User: The target is a bleomycin resistance protein from Rhodobacterales: MPELLQLTPFVLCSSLQKQIDFYCDRLGFTCDFRQDNYAFLSRGKVAIRLLECPPRDDGRALGDDQSFYIDVAGIDDLYETLKAGLADLPEGRVRPPFNQPYQQREFHVLDEDGALVFFGEDIRPRL

The starting design is a 91-residue minibinder: MSRRISLAELRERAERKGVDYYIRVRPNDRNPEYPYAAGIKIFDPRTPRITSFSLSISAEDAAELAGGDAEAFDAADDDAETVERIYRVLE

Predicted structure:
């Protein structure tokens, strides 16, 4: 039977190496493949496809219209492992873990092109 | 000629409204006097809605923002309408 296996979105970037370094060094991804303007990065069960693109004609950043949400188990432990690397980013690039009104515990990071990356864990009570 | 934007005021307004705000700096050579941009992103979890804004800034302000030292920055006069929209979203 046919089966959907995974979602691996394209994430547009202005500099392939700069975004590889960001996701790998700051967010703990691994670069599994790189060729030309393309890279495949993974961590655990998630992956993204970085695609280097020309600047936008309107002068906005490539990440202004990009966002994605990563579901996490053990989000506080994850953040603790990333915290030192994220602390070097200027104020306003990272929001540490907090609880959202929609019953998710999240932390957020702006990537090097301004895409808002959500990390979230379900905290709804079990009955 | 410019509008001074307080990072503390932006943070306070975002917190009071219950929205997230984020800021980053990038080169933007559309205006030689303001060769950088402050990219501001606001996430409102209630709608939900993500909104992005771009404000032209000086190289000096860009360096302070990137270094984490900034208390404020000056937005170019050409961005006055965008500044109004940011404060309106944060009301």
């Amino acid at each position: 039977m046919p089966e959907l296996l995974q979602l691996t979105p394209f994430v547009l970037c202005s500099s392939l190496q700069k975004q590889i370094d960001f996701y790998c060094d700051r967010l703990g991804f691994t670069c599994d493949f790189r060729q030309d303007n393309y890279a495949f990065l993974s961590r655990g069960k998630v992956a993204i496809r970085l695609l280097e693109c020309p600047p936008r004609d309107d002068g906005r950043a490539l990440g202004d219209d990009q966002s994605f949400y990563i579901d996490v188990a053990g989000i506080d432990d994850l953040y603790e492992t990333l915290k030192a690397g994220l602390a070097d980013l200027p104020e306003g690039r990272v929001r540490p873990p907090f609880n959202q009104p929609y019953q998710q515990r999240e932390f957020h990071v702006l990537d090097e092109d301004g895409a808002l990356v959500f990390f979230g864990e379900d905290i709804r009570p079990r009955l | 000629m410019s509008r001074r934007i307080s990072l503390a005021e932006l943070r306070e307004r975002a917190e009071r409204k219950g929205v997230d705000y984020y800021i980053r700096v990038r080169p933007n050579d559309r205006n030689p006097e303001y060769p950088y941009a402050a990219g501001i992103k606001i996430f409102d979890p209630r709608t939900p809605r993500i909104t992005s804004f771009s404000l032209s800034i000086s190289a000096e302000d860009a360096a302070e923002l990137a270094g984490g030292d900034a208390e404020a920055f000056d937005a170019a006069d050409d961005d006055a309408e965008t500044v109004e929209r940011i404060y309106r979203v944060l009301e």

Where does it sit?

Advisor: Its strands lie against a target sheet bearing H108, L110, L116 and F118, bordered by target loops that include G59, D64, G92, R95 and Y102. Every structure and binding change here is computed, not measured. Each trial mutates the parent sequence, meaning the best binder so far.

User: Binder Y22, in strand 2, lies against target G92, R95, H108, L110 and L116 and hydrogen-bonds to H108. Rate Y22D for binding.

Advisor: Very harmful, most likely. The binder can no longer be placed reliably. Aspartate probably leaves a gap and puts charge beside the target's leucines.

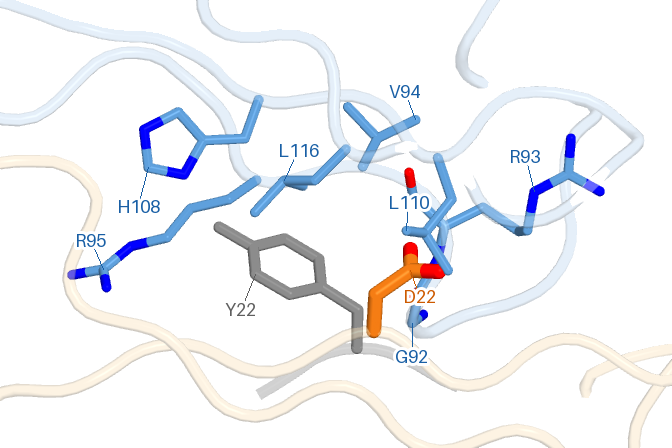
Y22D overlaid on the parent's pose near target H108, L110 and L116, with the old side chain gray, the new orange and target residues blue. Throughout, dashed lines are the polar contacts of just the one model drawn; the text counts only contacts that most of the models share.

User: R26, in binder strand 2, hydrogen-bonds to the target's G59 backbone and touches R60 and A61. Does R26Y improve binding, or is it a liability?

Advisor: It improves predicted binding and joins the parent sequence. Tyrosine keeps the G59 bond and A61 contact, and binder N28 gains a bond to the G59 backbone. Removing a positive charge near target R60 may help.

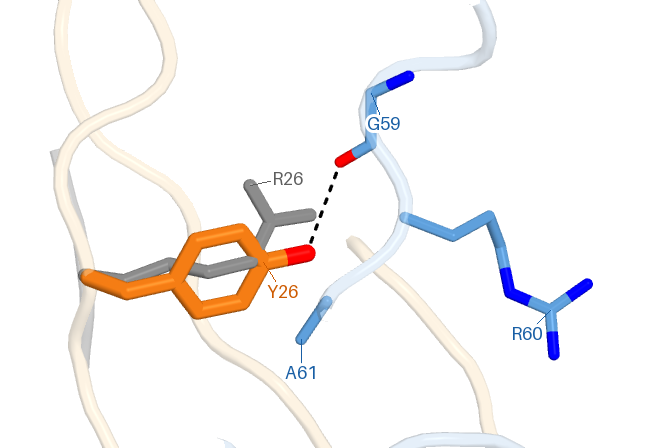
R26Y beside target G59, R60 and A61.

User: Binder F43, in strand 3, touches target H108 and F118, while binder I50, in strand 4, also meets F118. Would F43H with I50L disrupt binding?

Advisor: Yes, severe disruption is predicted. Histidine retains only F118, and leucine just grazes target S67 and L116, although binder Y26 gains target R60. Hydrophobic packing probably suffers, but neither mutation can be singled out.

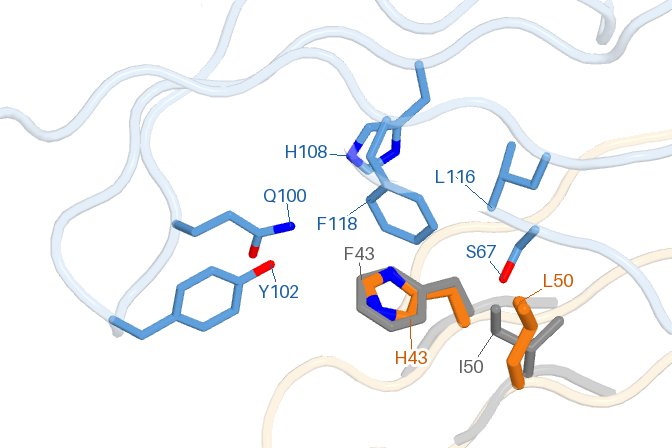
F43H and I50L near target S67, H108, L116 and F118.

User: Binder R85, in helix 3, has no lasting target contact. Is binding better after R85E, or not?

Advisor: Not better; it is predicted to be about unchanged, so R85 stays. Glutamate finds no partner either, which probably explains why the charge reversal matters little.

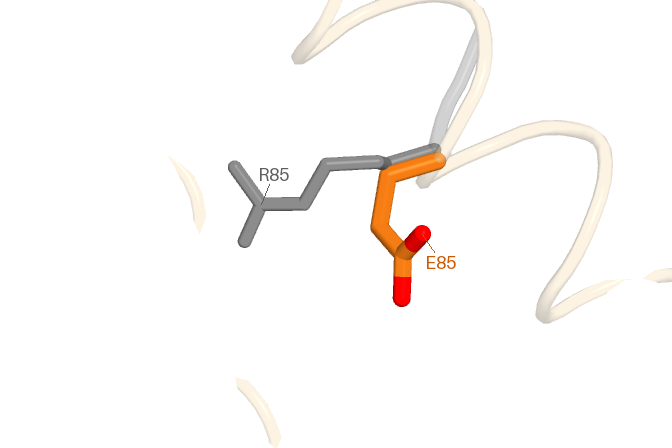
R85E, with no target residue near enough to draw.

User: Binder P48, in strand 4, also lacks a steady partner. Predict the consequence of P48H for target engagement.

Advisor: Probably no change in engagement, and P48 stays. Histidine reaches target Y102, but that contact apparently adds little.

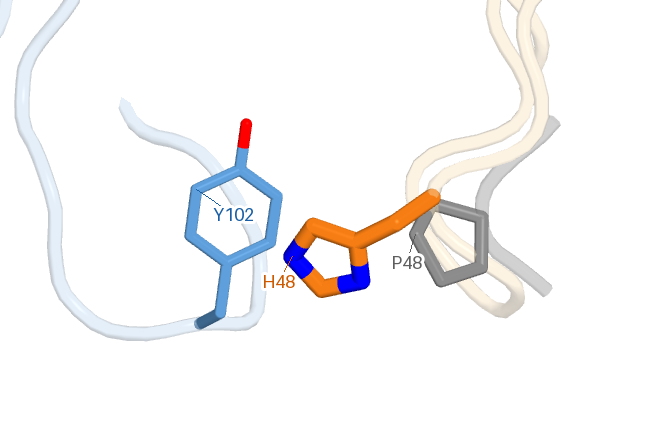
P48H beside target Y102.

User: Binder K41, in strand 3, hydrogen-bonds to the target backbone at D64 and G114 and rests against L110 and L116. Is binding diminished in the K41H variant?

Advisor: Yes, greatly diminished in the prediction, with no dependable bound arrangement. Histidine probably cannot copy lysine's long reach past the leucines to the backbone oxygens.

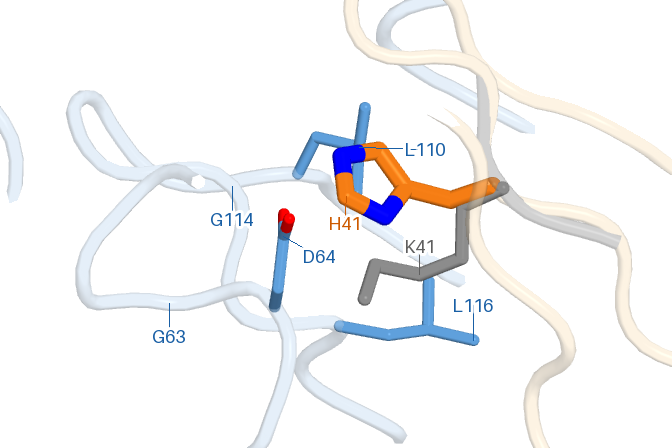
K41H overlaid on the parent's pose near target D64, L110, G114 and L116.

User: Binder D20, in strand 2, packs and forms a salt bridge with target R95 and hydrogen-bonds to H108. Binder P48 still has no steady contact. Rate D20E with P48H.

Advisor: Beneficial, most likely, and both enter the parent sequence. Glutamate gives up the salt bridge but touches target R95 and F98 and hydrogen-bonds to Q100 and H108. Histidine again meets target Y102. Since P48H alone is neutral, glutamate's extra reach is the likelier cause, though the two could cooperate.

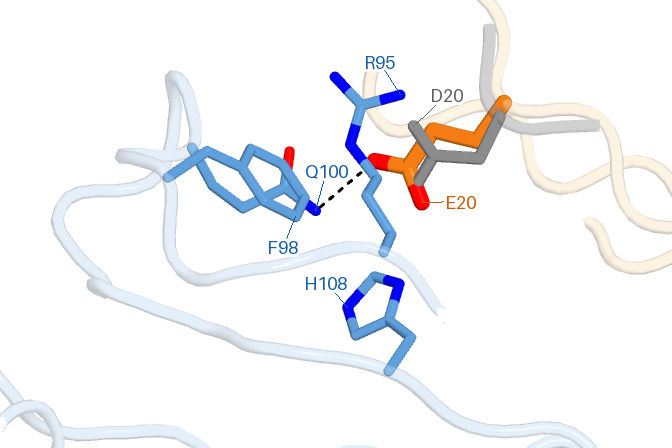
D20E among target R95, F98, Q100 and H108.

User: The backbone of binder I23, in strand 2, hydrogen-bonds to that of target G92. Is I23L an improvement or a liability?

Advisor: Neither; it is predicted to be neutral, and I23 remains. Leucine keeps the bond, which presumably depends little on the side chain.

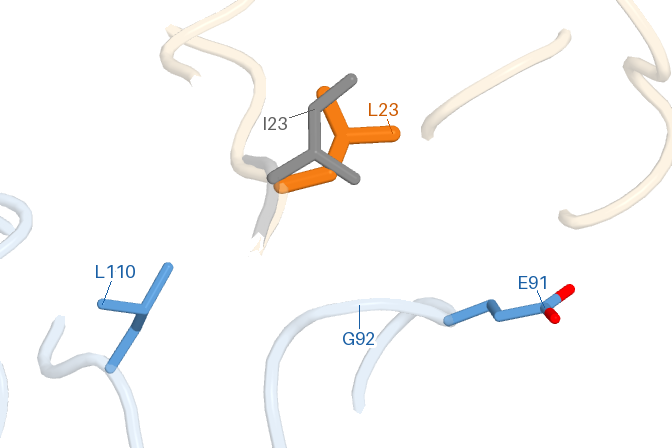
I23L near target E91, G92 and L110.

User: Binder Y22 touches target R95, L110 and L116 and bonds to H108, while P45, in a binder loop, touches target P101. Would Y22V with P45F disrupt binding?

Advisor: Yes, modelled binding is badly disrupted, and no trustworthy pose emerges. Losing the tyrosine ring is a plausible cause, but the bulkier loop residue could contribute.

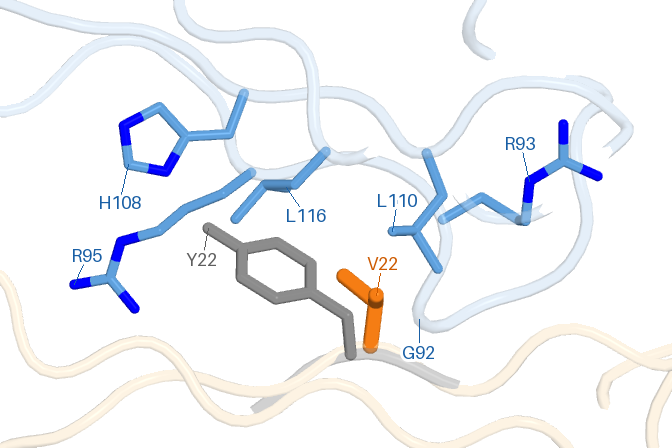
Y22V overlaid on the parent's pose near target R95, H108, L110 and L116.

User: Binder Y26 now rests on target A61 and hydrogen-bonds to its backbone. Is binding better after Y26V, or not?

Advisor: It is predicted to be much worse. Valine makes no lasting contact, although binder R24 picks up target R93. It seems too short to reach the loop that both arginine and tyrosine bond to.

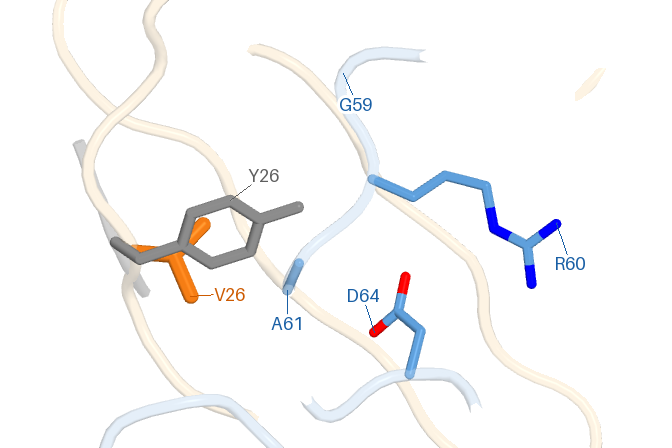
Y26V near target G59, R60, A61 and D64.

User: Binder F43 currently sits against target Y102, H108 and F118. Predict what F43P does to engagement.

Advisor: Probably far weaker engagement. Proline touches only target L116. Binder E20 also loses its F98 contact and its Q100 and H108 bonds on the target, forming a salt bridge with R95 instead. Proline removes the aromatic surface and may distort the strand.

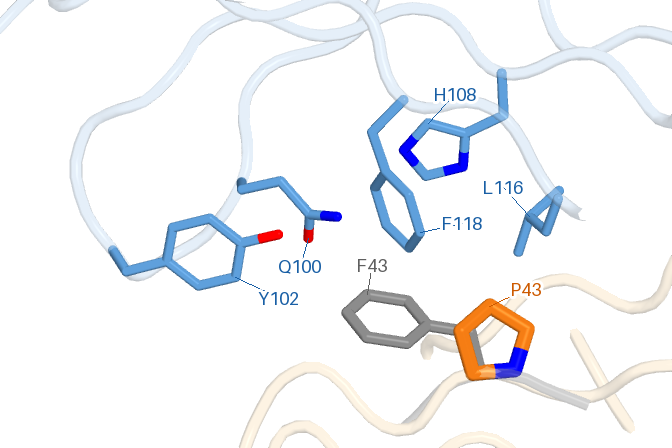
F43P among target Y102, H108, L116 and F118.

User: With binder Y22 still against target R95, H108, L110 and L116, and binder P45 against target P101, is binding diminished by Y22T with P45M?

Advisor: Yes, predicted binding falls sharply, and the binder's placement becomes uncertain. Threonine probably cannot fill the ring's space, though its effect is inseparable from that of P45M.

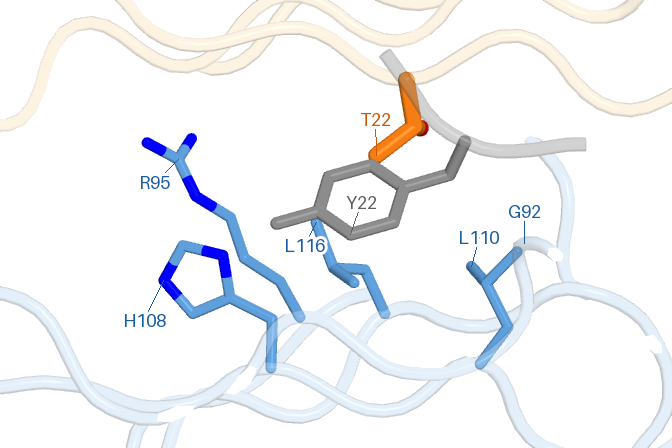
Y22T overlaid on the parent's pose near target R95, H108, L110 and L116.

User: Binder E20 touches target R95 and F98 and hydrogen-bonds to Q100 and H108. How would you rate E20Y?

Advisor: Neutral, most likely, so E20 stays. Tyrosine keeps the R95 contact and Q100 bond. Binder Y21 gains a bond to target E91, while binder Y22 loses target R95. The gains and losses may cancel, and a negative charge seems optional here.

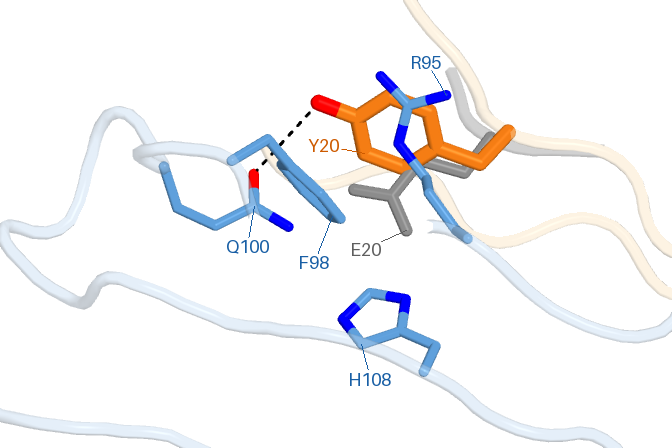
E20Y among target R95, F98, Q100 and H108.

User: Binder K41 now bonds to the target backbone at G63, D64 and G114, alongside L110 and L116. Does K41L improve binding, or is it a liability?

Advisor: It's a predicted liability. Leucine keeps only the L116 contact, while binder S52 gains a bond to target R60. A hydrocarbon side chain apparently replaces some of lysine's packing, but cannot supply its hydrogen bonds.

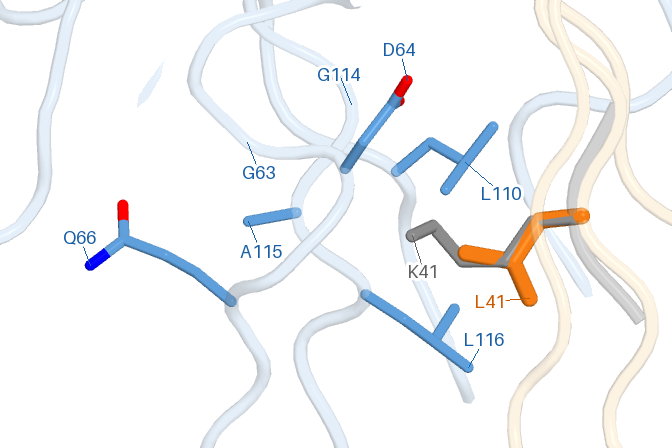
K41L near target G63, D64, L110, G114 and L116.

User: Binder Y21, in strand 2, makes no persistent target contact. Would Y21P disrupt binding?

Advisor: No, modelled binding looks undisturbed, though Y21 is retained. Proline makes no contact either. It often damages strands, but this position appears tolerant.

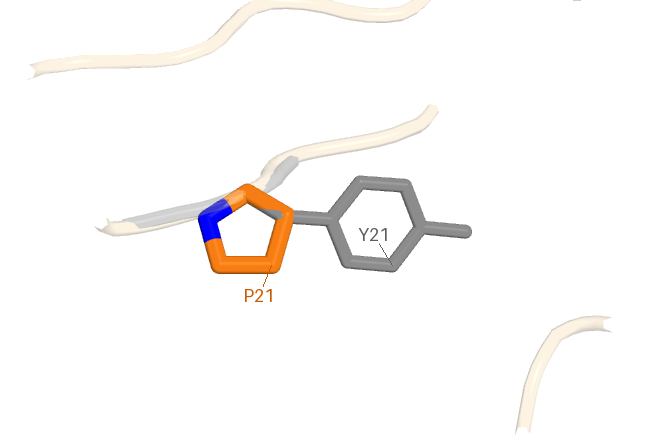
Y21P, with no target residue close enough to show.

User: Binder Y22 lays its ring against target R95, H108, L110 and L116 and hydrogen-bonds to H108. Is binding better after Y22F, or not?

Advisor: Not better; computed binding is about the same, and Y22 stays. Phenylalanine keeps the packing without the hydrogen bond, and binder E20 gains a salt bridge to target R95. This suggests that the ring matters much more than the hydroxyl.

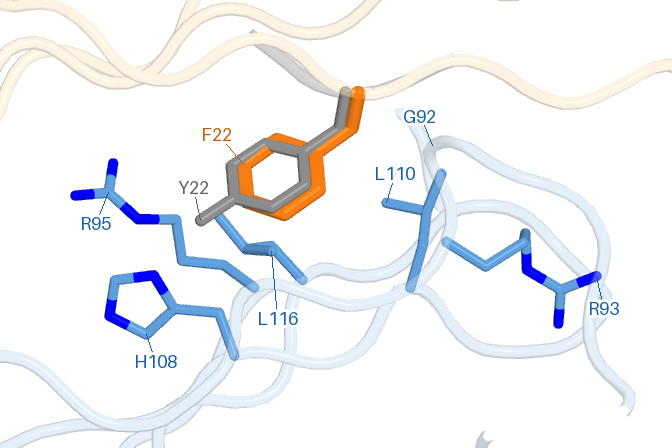
Y22F among target R95, H108, L110 and L116.

User: Binder I50 leans on target F118. Predict the consequence of I50S.

Advisor: Probably much weaker engagement. Serine has no steady partner. Binder E20 loses target F98 and Q100, and binder P45 loses target P101. New contacts from binder E20, Y21 and I23 to target R95, E91 and G92, respectively, do not compensate. Isoleucine's hydrophobic bulk may keep this side of the interface seated.

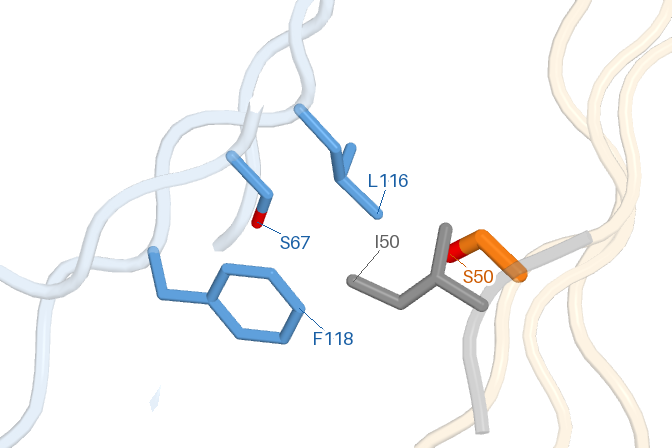
I50S near target S67, L116 and F118.

User: Binder F43 touches target Y102, H108 and F118. Is binding diminished in the F43M variant?

Advisor: Yes, a large loss is predicted. Methionine touches target L116 and F118 but misses Y102 and H108. Hydrophobicity alone seems insufficient without the broad, rigid ring.

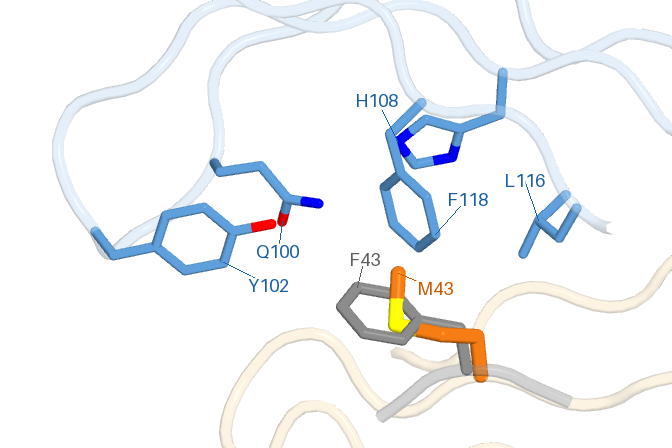
F43M among target Y102, H108, L116 and F118.

User: Binder R24, in strand 2, contacts target L110, D113 and G114 and hydrogen-bonds to the E112 backbone. Rate R24H.

Advisor: Beneficial, most likely, and it joins the parent sequence. Histidine keeps the packing but loses the E112 bond, while binder Y22 regains target G92. A compact side chain may fit better, but the contacts do not clearly explain the gain.

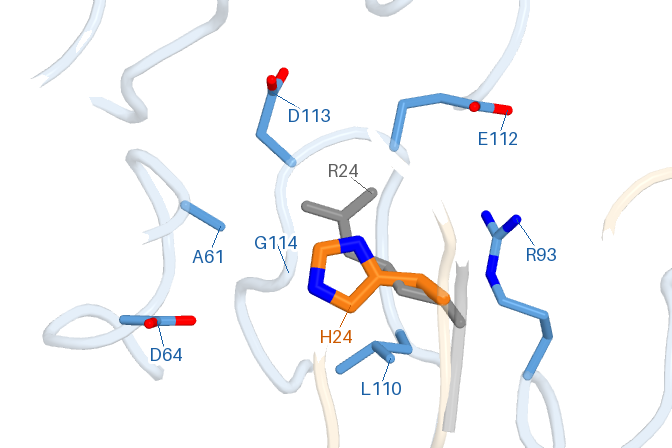
R24H near target L110, E112, D113 and G114.

User: Which design is best overall?

Advisor: The one carrying D20E, R24H, R26Y and P48H, which has a confidently modelled interface and is predicted to bind far better than the start: MSRRISLAELRERAERKGVEYYIHVYPNDRNPEYPYAAGIKIFDPRTHRITSFSLSISAEDAAELAGGDAEAFDAADDDAETVERIYRVLE

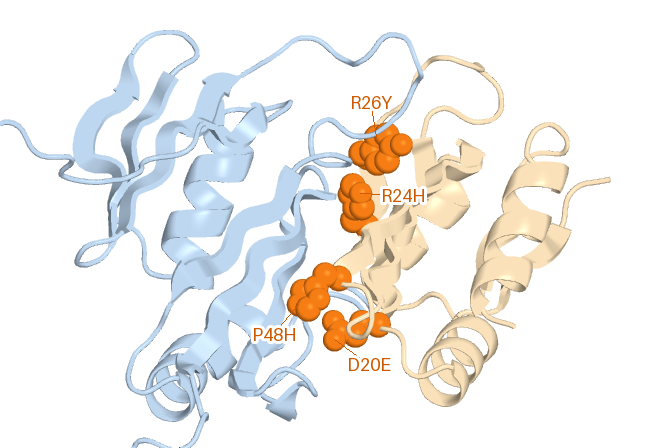
The final complex, with the target pale blue, the binder pale orange and side chains that differ from the start as orange spheres.

User: What does this target want from a binder?

Advisor: The predictions favor a well-filled hydrophobic center. That means tyrosine or phenylalanine at binder position 22, over target H108, L110 and L116, and phenylalanine at binder 43 with isoleucine at 50, against target F118.

Around that center, they favor side chains that reach hydrogen-bond partners: lysine at binder 41 for the target's D64 and G114 backbone, tyrosine at binder 26 for the target's G59 to A61 loop, and glutamate or tyrosine at binder 20 for target Q100. Histidine is preferred to arginine at binder 24, while the individual mutations at 21, 23, 48 and 85 make little difference.

They disfavor aspartate at binder 22, valine at 26, histidine or leucine at 41, methionine or proline at 43, and serine at 50. Extra contacts at the rim are not expected to make up for a poorly packed center.